# Tuning a helical minibinder against PYRAB09690

The starting design was a 67-residue minibinder, two helices joined by a loop, that lay against the uncharacterized HTH-type transcriptional regulator PYRAB09690 from Pyrococcus abyssi.

Target sequence: MTNASLDDLDRAILKLLKKDARLTIAEISNQLKKPESTVHFRIKKLQERGIIEKYTIIVGEPIKPRKLALVVLEIDMPIIEDFLERYIEYVTKTLSGFSEVLFVAKSGKEKIVALVGGESEESLLKFIEDNIESIPTLRNVMVFPISEIKKGDEIAGFLAEV

Starting binder: GESRRERRRKRRAELRYQLVTLRIIAAFLRRAAKNVGGLSDQDMANFDAVKDREAAKIRRKLAEVDQ

Computed backbone of the complex, before any changes:
Amino acid sequence: MTNASLDDLDRAILKLLKKDARLTIAEISNQLKKPESTVHFRIKKLQERGIIEKYTIIVGEPIKPRKLALVVLEIDMPIIEDFLERYIEYVTKTLSGFSEVLFVAKSGKEKIVALVGGESEESLLKFIEDNIESIPTLRNVMVFPISEIKKGDEIAGFLAEV
Amino acid sequence: GESRRERRRKRRAELRYQLVTLRIIAAFLRRAAKNVGGLSDQDMANFDAVKDREAAKIRRKLAEVDQ
Repeated sequence: MTNASLDDLDRAILKLLKKDARLTIAEISNQLKKPESTVHFRIKKLQERGIIEKYTIIVGEPIKPRKLALVVLEIDMPIIEDFLERYIEYVTKTLSGFSEVLFVAKSGKEKIVALVGGESEESLLKFIEDNIESIPTLRNVMVFPISEIKKGDEIAGFLAEV
Repeated sequence: GESRRERRRKRRAELRYQLVTLRIIAAFLRRAAKNVGGLSDQDMANFDAVKDREAAKIRRKLAEVDQ
């Protein structure tokens, strides 16, 4: 999203809905001191432009995991370099099949970043050991158990699979 | 510094290691495809095709070293 496509009213509406998407047009109108028809029209336009992409929920326990770890994998196959990109693709697809793996991304040519969830630090680390650290041709695995989220604590409940 | 015979021996060992690596990767992906839902049958067929091509290249290089 570019700031050039949004004015101050659009941003104010988005801020309110980001905090509570159940706010009615009347409630938003009252808070922003703008006519209801104006608020309604702006929300409709934000949706049509894809700036409001969808409404969804953030799930809590027991659906969301209680513990998280950030994992960075470095895969090294310099002796079969032409094959590395395909292998990375297959590894990311494998990781994406685990419900414990909330997020998987490629970084550069040889790195994979994942966010992994579990019910305890012990079970989380066991899962990583059994299913991630066992991946062949790892040059390096960095595991960062998350002790406390300072910003974005909604991430696990947003990404968790039902 | 290295003799011709020593360079050839090292080249052979490297190429054999590449073949072993392909087999280990294949075994891993095949197990993952059975146990985890992320890889499709088509993904595995595509992987096997690429693996076979790379293995054939390596075997040809091994034959050339042995000449």

The binder's first helix ran along a largely hydrophobic surface, from Q18 at target I79, through I25 and L29 around target Y87, to V36 at target G97 and F98. Its loop and second helix covered target F83, R86, Y90 and K93. Throughout, residues numbered above 67 belong to the target, and all others named belong to the binder.

All structures and binding changes were computed, and none was checked by experiment. Each step mutated the best design so far, called the template, and was compared with it.

## Step 1: Positions 25 and 39

With I to L at position 25 and L to M at position 39, predicted binding weakened sharply. I25 had nestled among target M77, F83, Y87 and T137, while L39 had rested on target Y90 and K93. The mutant could not be placed reliably, and neither mutation could be blamed alone. Both were dropped.

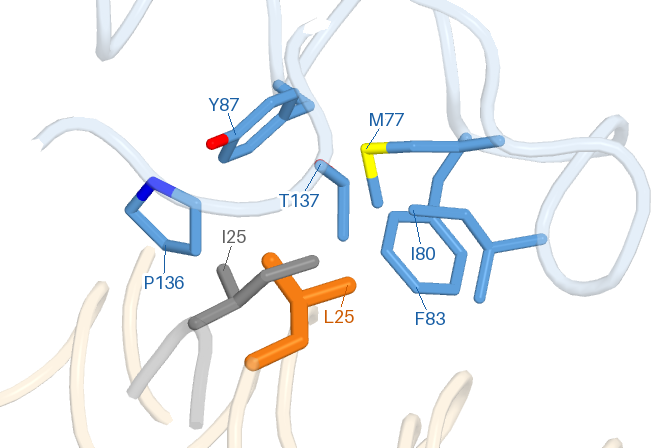
I to L at position 25 near target M77, F83 and Y87, with the old side chain gray, the new one orange and target residues blue. Each close-up shows one of several predicted models, with close polar atoms joined by dashes; only those that persist from model to model count as bonds in the text.

## Step 2: Position 36

V to F at position 36 made the binder less sticky in the prediction. Valine had touched target G97 and F98; phenylalanine kept only F98. Binder I25 also lost target T137, and A32 lost target T94, suggesting that the bulky ring displaced the helix. The template kept valine.

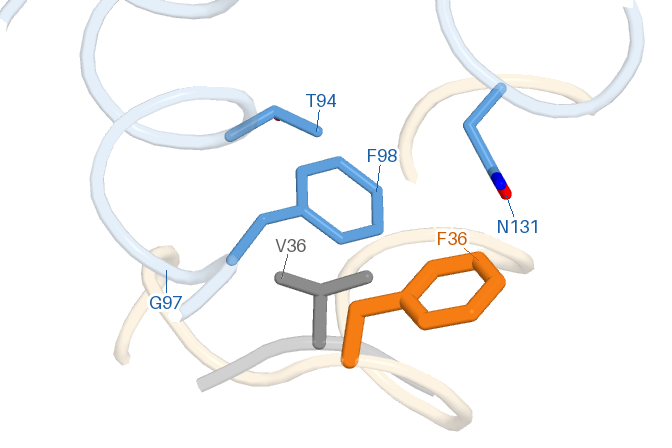
V to F at position 36, beside target T94, G97 and F98.

## Step 3: Position 25

The binder with I to Y at position 25 was predicted to fall far short of the template. No dependable bound arrangement emerged. A large, polar-tipped ring probably did not fit where isoleucine had sat among target M77, F83 and Y87. Isoleucine stayed.

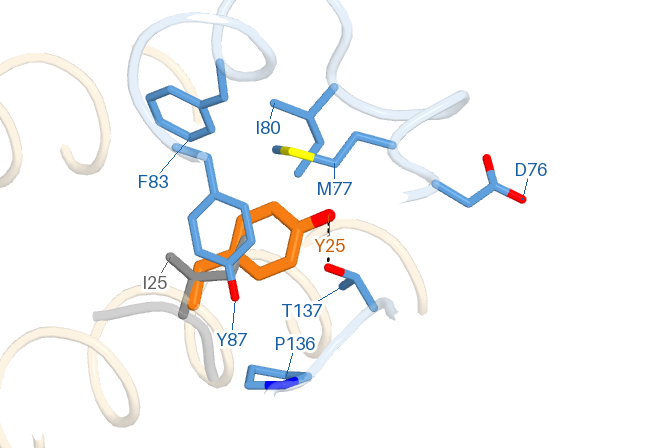
I to Y at position 25, among target M77, F83, Y87 and T137.

## Step 4: Position 60

With R to A at position 60, predicted binding held steady. Neither side chain kept contact with the target from this spot on the second helix, and small shifts elsewhere brought no net gain. The mutation was not kept.

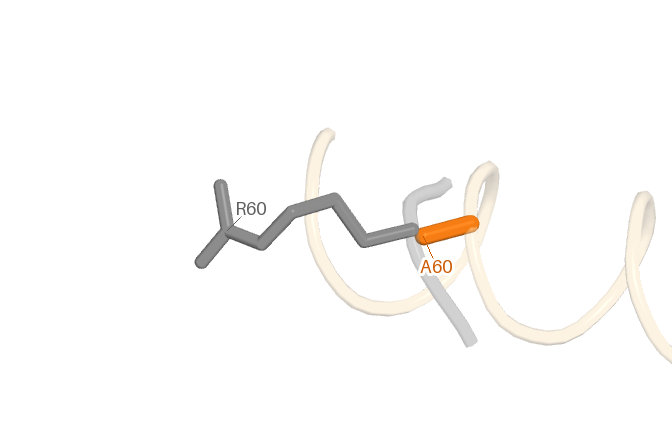
R to A at position 60, with no target residue near enough to draw.

## Step 5: Positions 35 and 61

N to T at position 35 and K to R at position 61 left the modelled binder about as sticky as before. Position 35 remained unengaged, and R61 only grazed target I79, where lysine had made no lasting contact. Although binder E14 and Q18 gained contacts with target I79 and P78, respectively, the template stood.

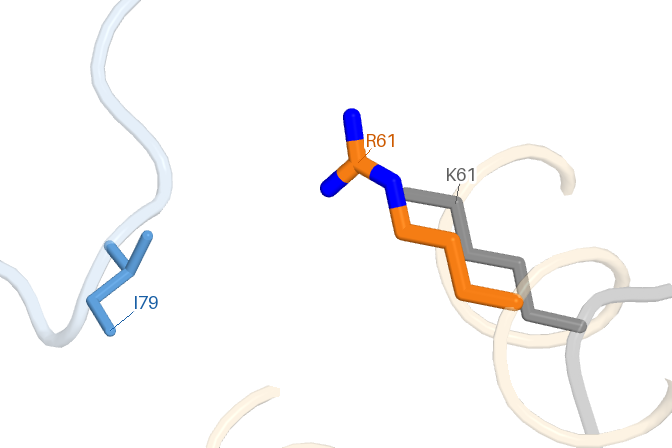
K to R at position 61, near target I79.

## Step 6: Position 28

The binder with F to Y at position 28 was predicted to outbind the template, and replaced it. Both rings lay against target I135 and P136, so the contacts did not explain what the added hydroxyl contributed.

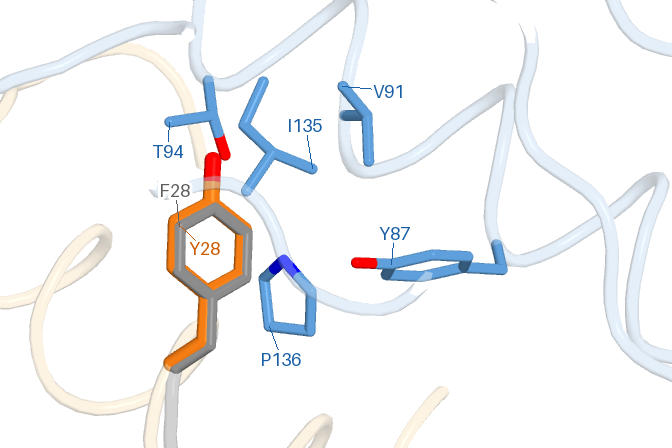
F to Y at position 28, beside target Y87, I135 and P136.

## Step 7: Positions 46 and 50

With N to E at position 46 and V to L at position 50, predicted binding improved. N46 had only brushed target Y90, whereas E46 hydrogen-bonded to it and formed a salt bridge with target R86. L50 kept valine's partners, target F83 and R86, perhaps filling the space more fully. This step could not divide the credit, and both mutations were carried forward.

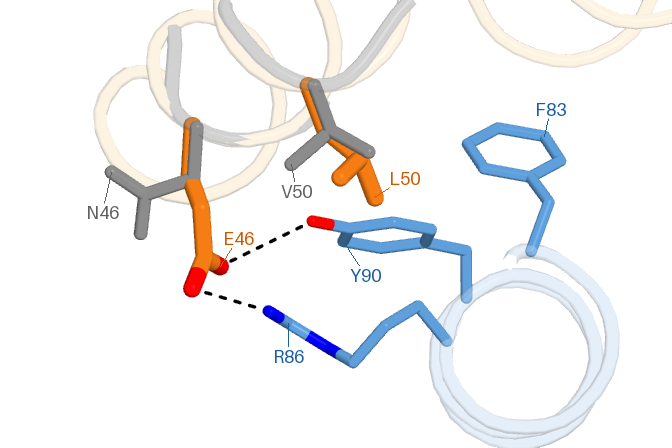
N to E at position 46 and V to L at position 50, with target F83, R86 and Y90.

## Step 8: Position 25

I to V at position 25 made little difference to computed stickiness. Valine held target F83 and Y87 but released M77 and T137. Binder T21 picked up M77, possibly compensating, while Y17 and Q18 moved their packing from target I79 to P78 and E46 lost its salt bridge. Valine shares isoleucine's branching near the backbone, which may explain the tolerance. The template kept I25.

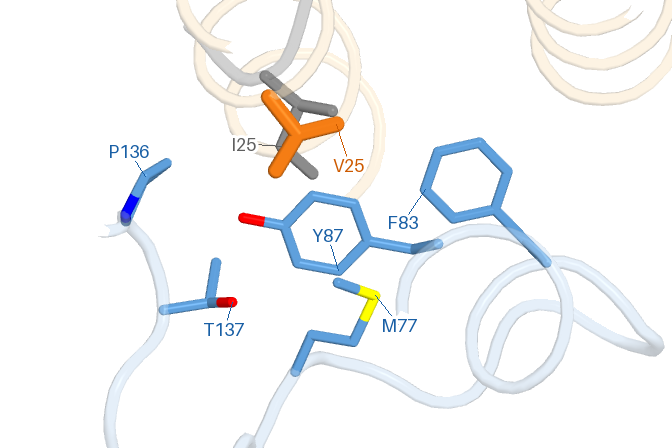
I to V at position 25, among target M77, F83 and Y87.

## Step 9: Position 46

The binder with E to N at position 46 roughly matched the template in predicted binding. This reversal removed the salt bridge to target R86 and the hydrogen bond to target Y90 at no clear cost, pointing to L50 as the likelier source of the gain in step 7. Exposed polar pairs often add little because water competes for them. E46 remained.

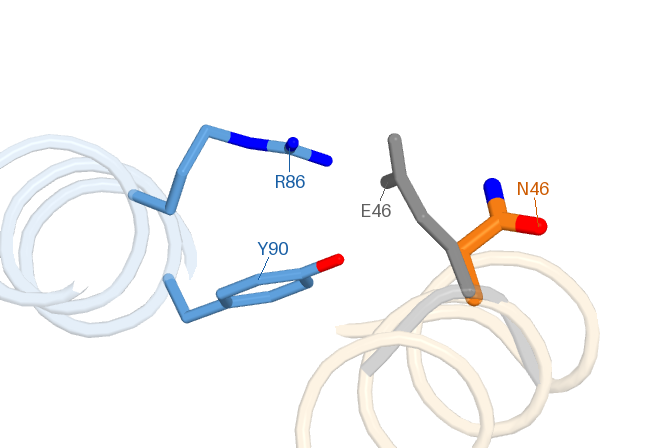
E to N at position 46, beside target R86 and Y90.

## Step 10: Position 14

With E to Y at position 14, predicted binding stayed level. Glutamate had scarcely reached target I79; tyrosine leaned on it and hydrogen-bonded to its backbone. The added contacts brought no evident benefit, and the mutation was set aside.

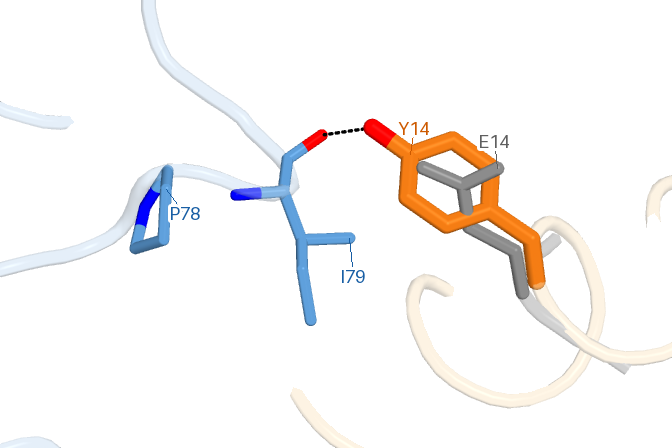
E to Y at position 14, near target P78 and I79.

## Step 11: Position 36

V to S at position 36 rendered the modelled binder stickier. Serine retained target G97 and F98, reached T94 and hydrogen-bonded to its backbone, although binder Y17 lost target I79. Together with step 2, this suggested a tight corner suited to a small polar side chain. S36 joined the template.

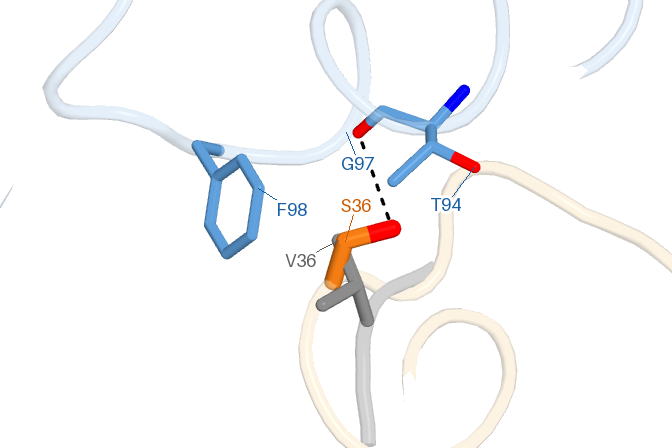
V to S at position 36, beside target T94, G97 and F98.

## Step 12: Position 28

The binder with Y to F at position 28 was predicted to perform about as well as the template. Phenylalanine kept target I135 and P136 but lost Y87, which tyrosine had by then reached. New contacts from binder E14, Y17 and Q18 to target I79 may have compensated, so the advantage seen in step 6 seemed to depend on context. Y28 stayed.

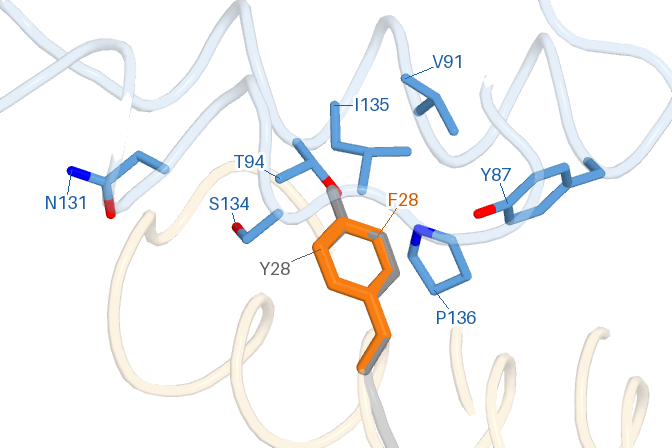
Y to F at position 28, near target Y87, I135 and P136.

## Step 13: Positions 28 and 39

With Y to Q at position 28 and L to W at position 39, predicted binding weakened. Q28 kept target P136 but lost Y87 and I135. W39 preserved leucine's packing and added hydrogen bonds to target T94 and the Y90 backbone. Elsewhere, contacts grew around target I79 and I80, while binder I24, A32 and F47 lost interactions. Either the missing ring or the bulkier loop could have been responsible, and both mutations were discarded.

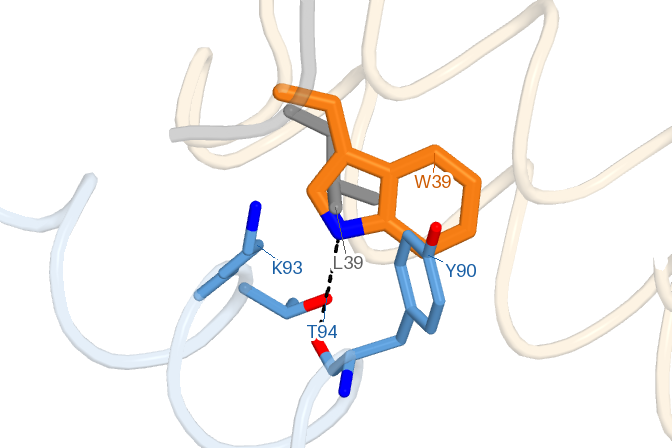
L to W at position 39, beside target Y90, K93 and T94.

## Step 14: Position 21

T to N at position 21 left the binder about equally sticky in the prediction. Threonine had only skimmed target T137, and asparagine found no stable partner, so there was apparently little to lose. The template was unchanged.

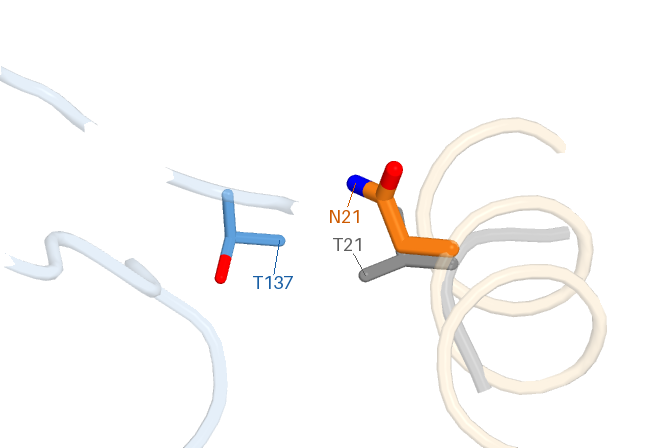
T to N at position 21, near target T137.

## Step 15: Positions 46 and 54

The binder with E to D at position 46 and E to V at position 54 was predicted to outbind the template. E46 by then only brushed target Y90, and D46 lightly touched R86 and Y90. E54 had rested on target I80 and F83, whereas V54 merely grazed these and I79. The contacts did not explain the gain, though removing a charge beside hydrophobic residues may have helped. Both mutations were kept, their separate effects unknown.

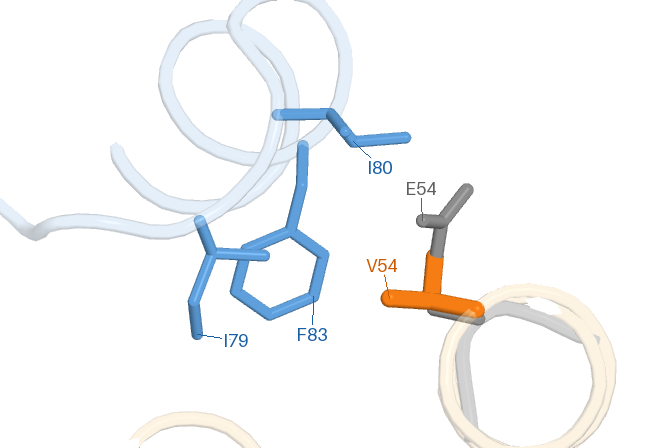
E to V at position 54, near target I79, I80 and F83.

## Step 16: Position 25

With I to V at position 25, predicted binding again held steady. This time valine preserved isoleucine's contacts with target M77, F83 and Y87. Binder V54 gained target I80 while Y28 lost target Y87, perhaps an even trade. The template retained isoleucine.

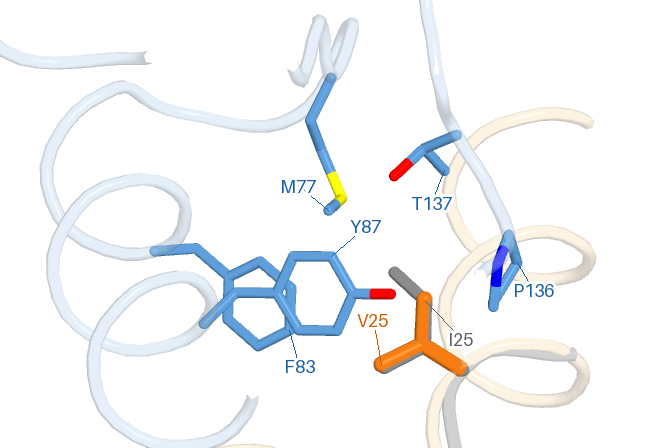
I to V at position 25, with target M77, F83, Y87 and T137.

## What the target wanted

The best design came from step 15 and was predicted to bind far better than the start, in a confidently modelled complex. It carried the new residues Y28, S36, D46, L50 and V54.

Final binder: GESRRERRRKRRAELRYQLVTLRIIAAYLRRAAKNSGGLSDQDMADFDALKDRVAAKIRRKLAEVDQ

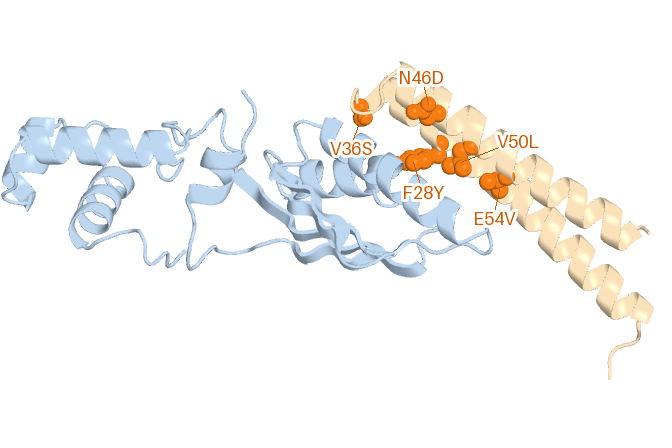
The final complex, with the target pale blue, the binder pale orange and side chains that differ from the start as orange spheres.

The predictions favored a hydrophobic core: binder I25, L29 and F47 across target M77, F83, Y87 and Y90. At its edges, binder Q18 hydrogen-bonded to the target backbone and D43 paired with target K93. Of these binder positions, only 25 was varied, and it accepted the compact, branched I or V.

Around that core, the predictions favored an aromatic ring at position 28 against target I135 and P136, a small hydrogen-bonding serine at 36, and probably leucine at 50. D46 and V54 helped when introduced together, while mutations at 14, 21, 35, 60 and 61 offered little.

The predictions argued against large rings at 25 or 36, and against pairing L25 with M39 or Q28 with W39. Overall, they rewarded side chains that suited the available space more reliably than they rewarded extra hydrogen bonds or salt bridges.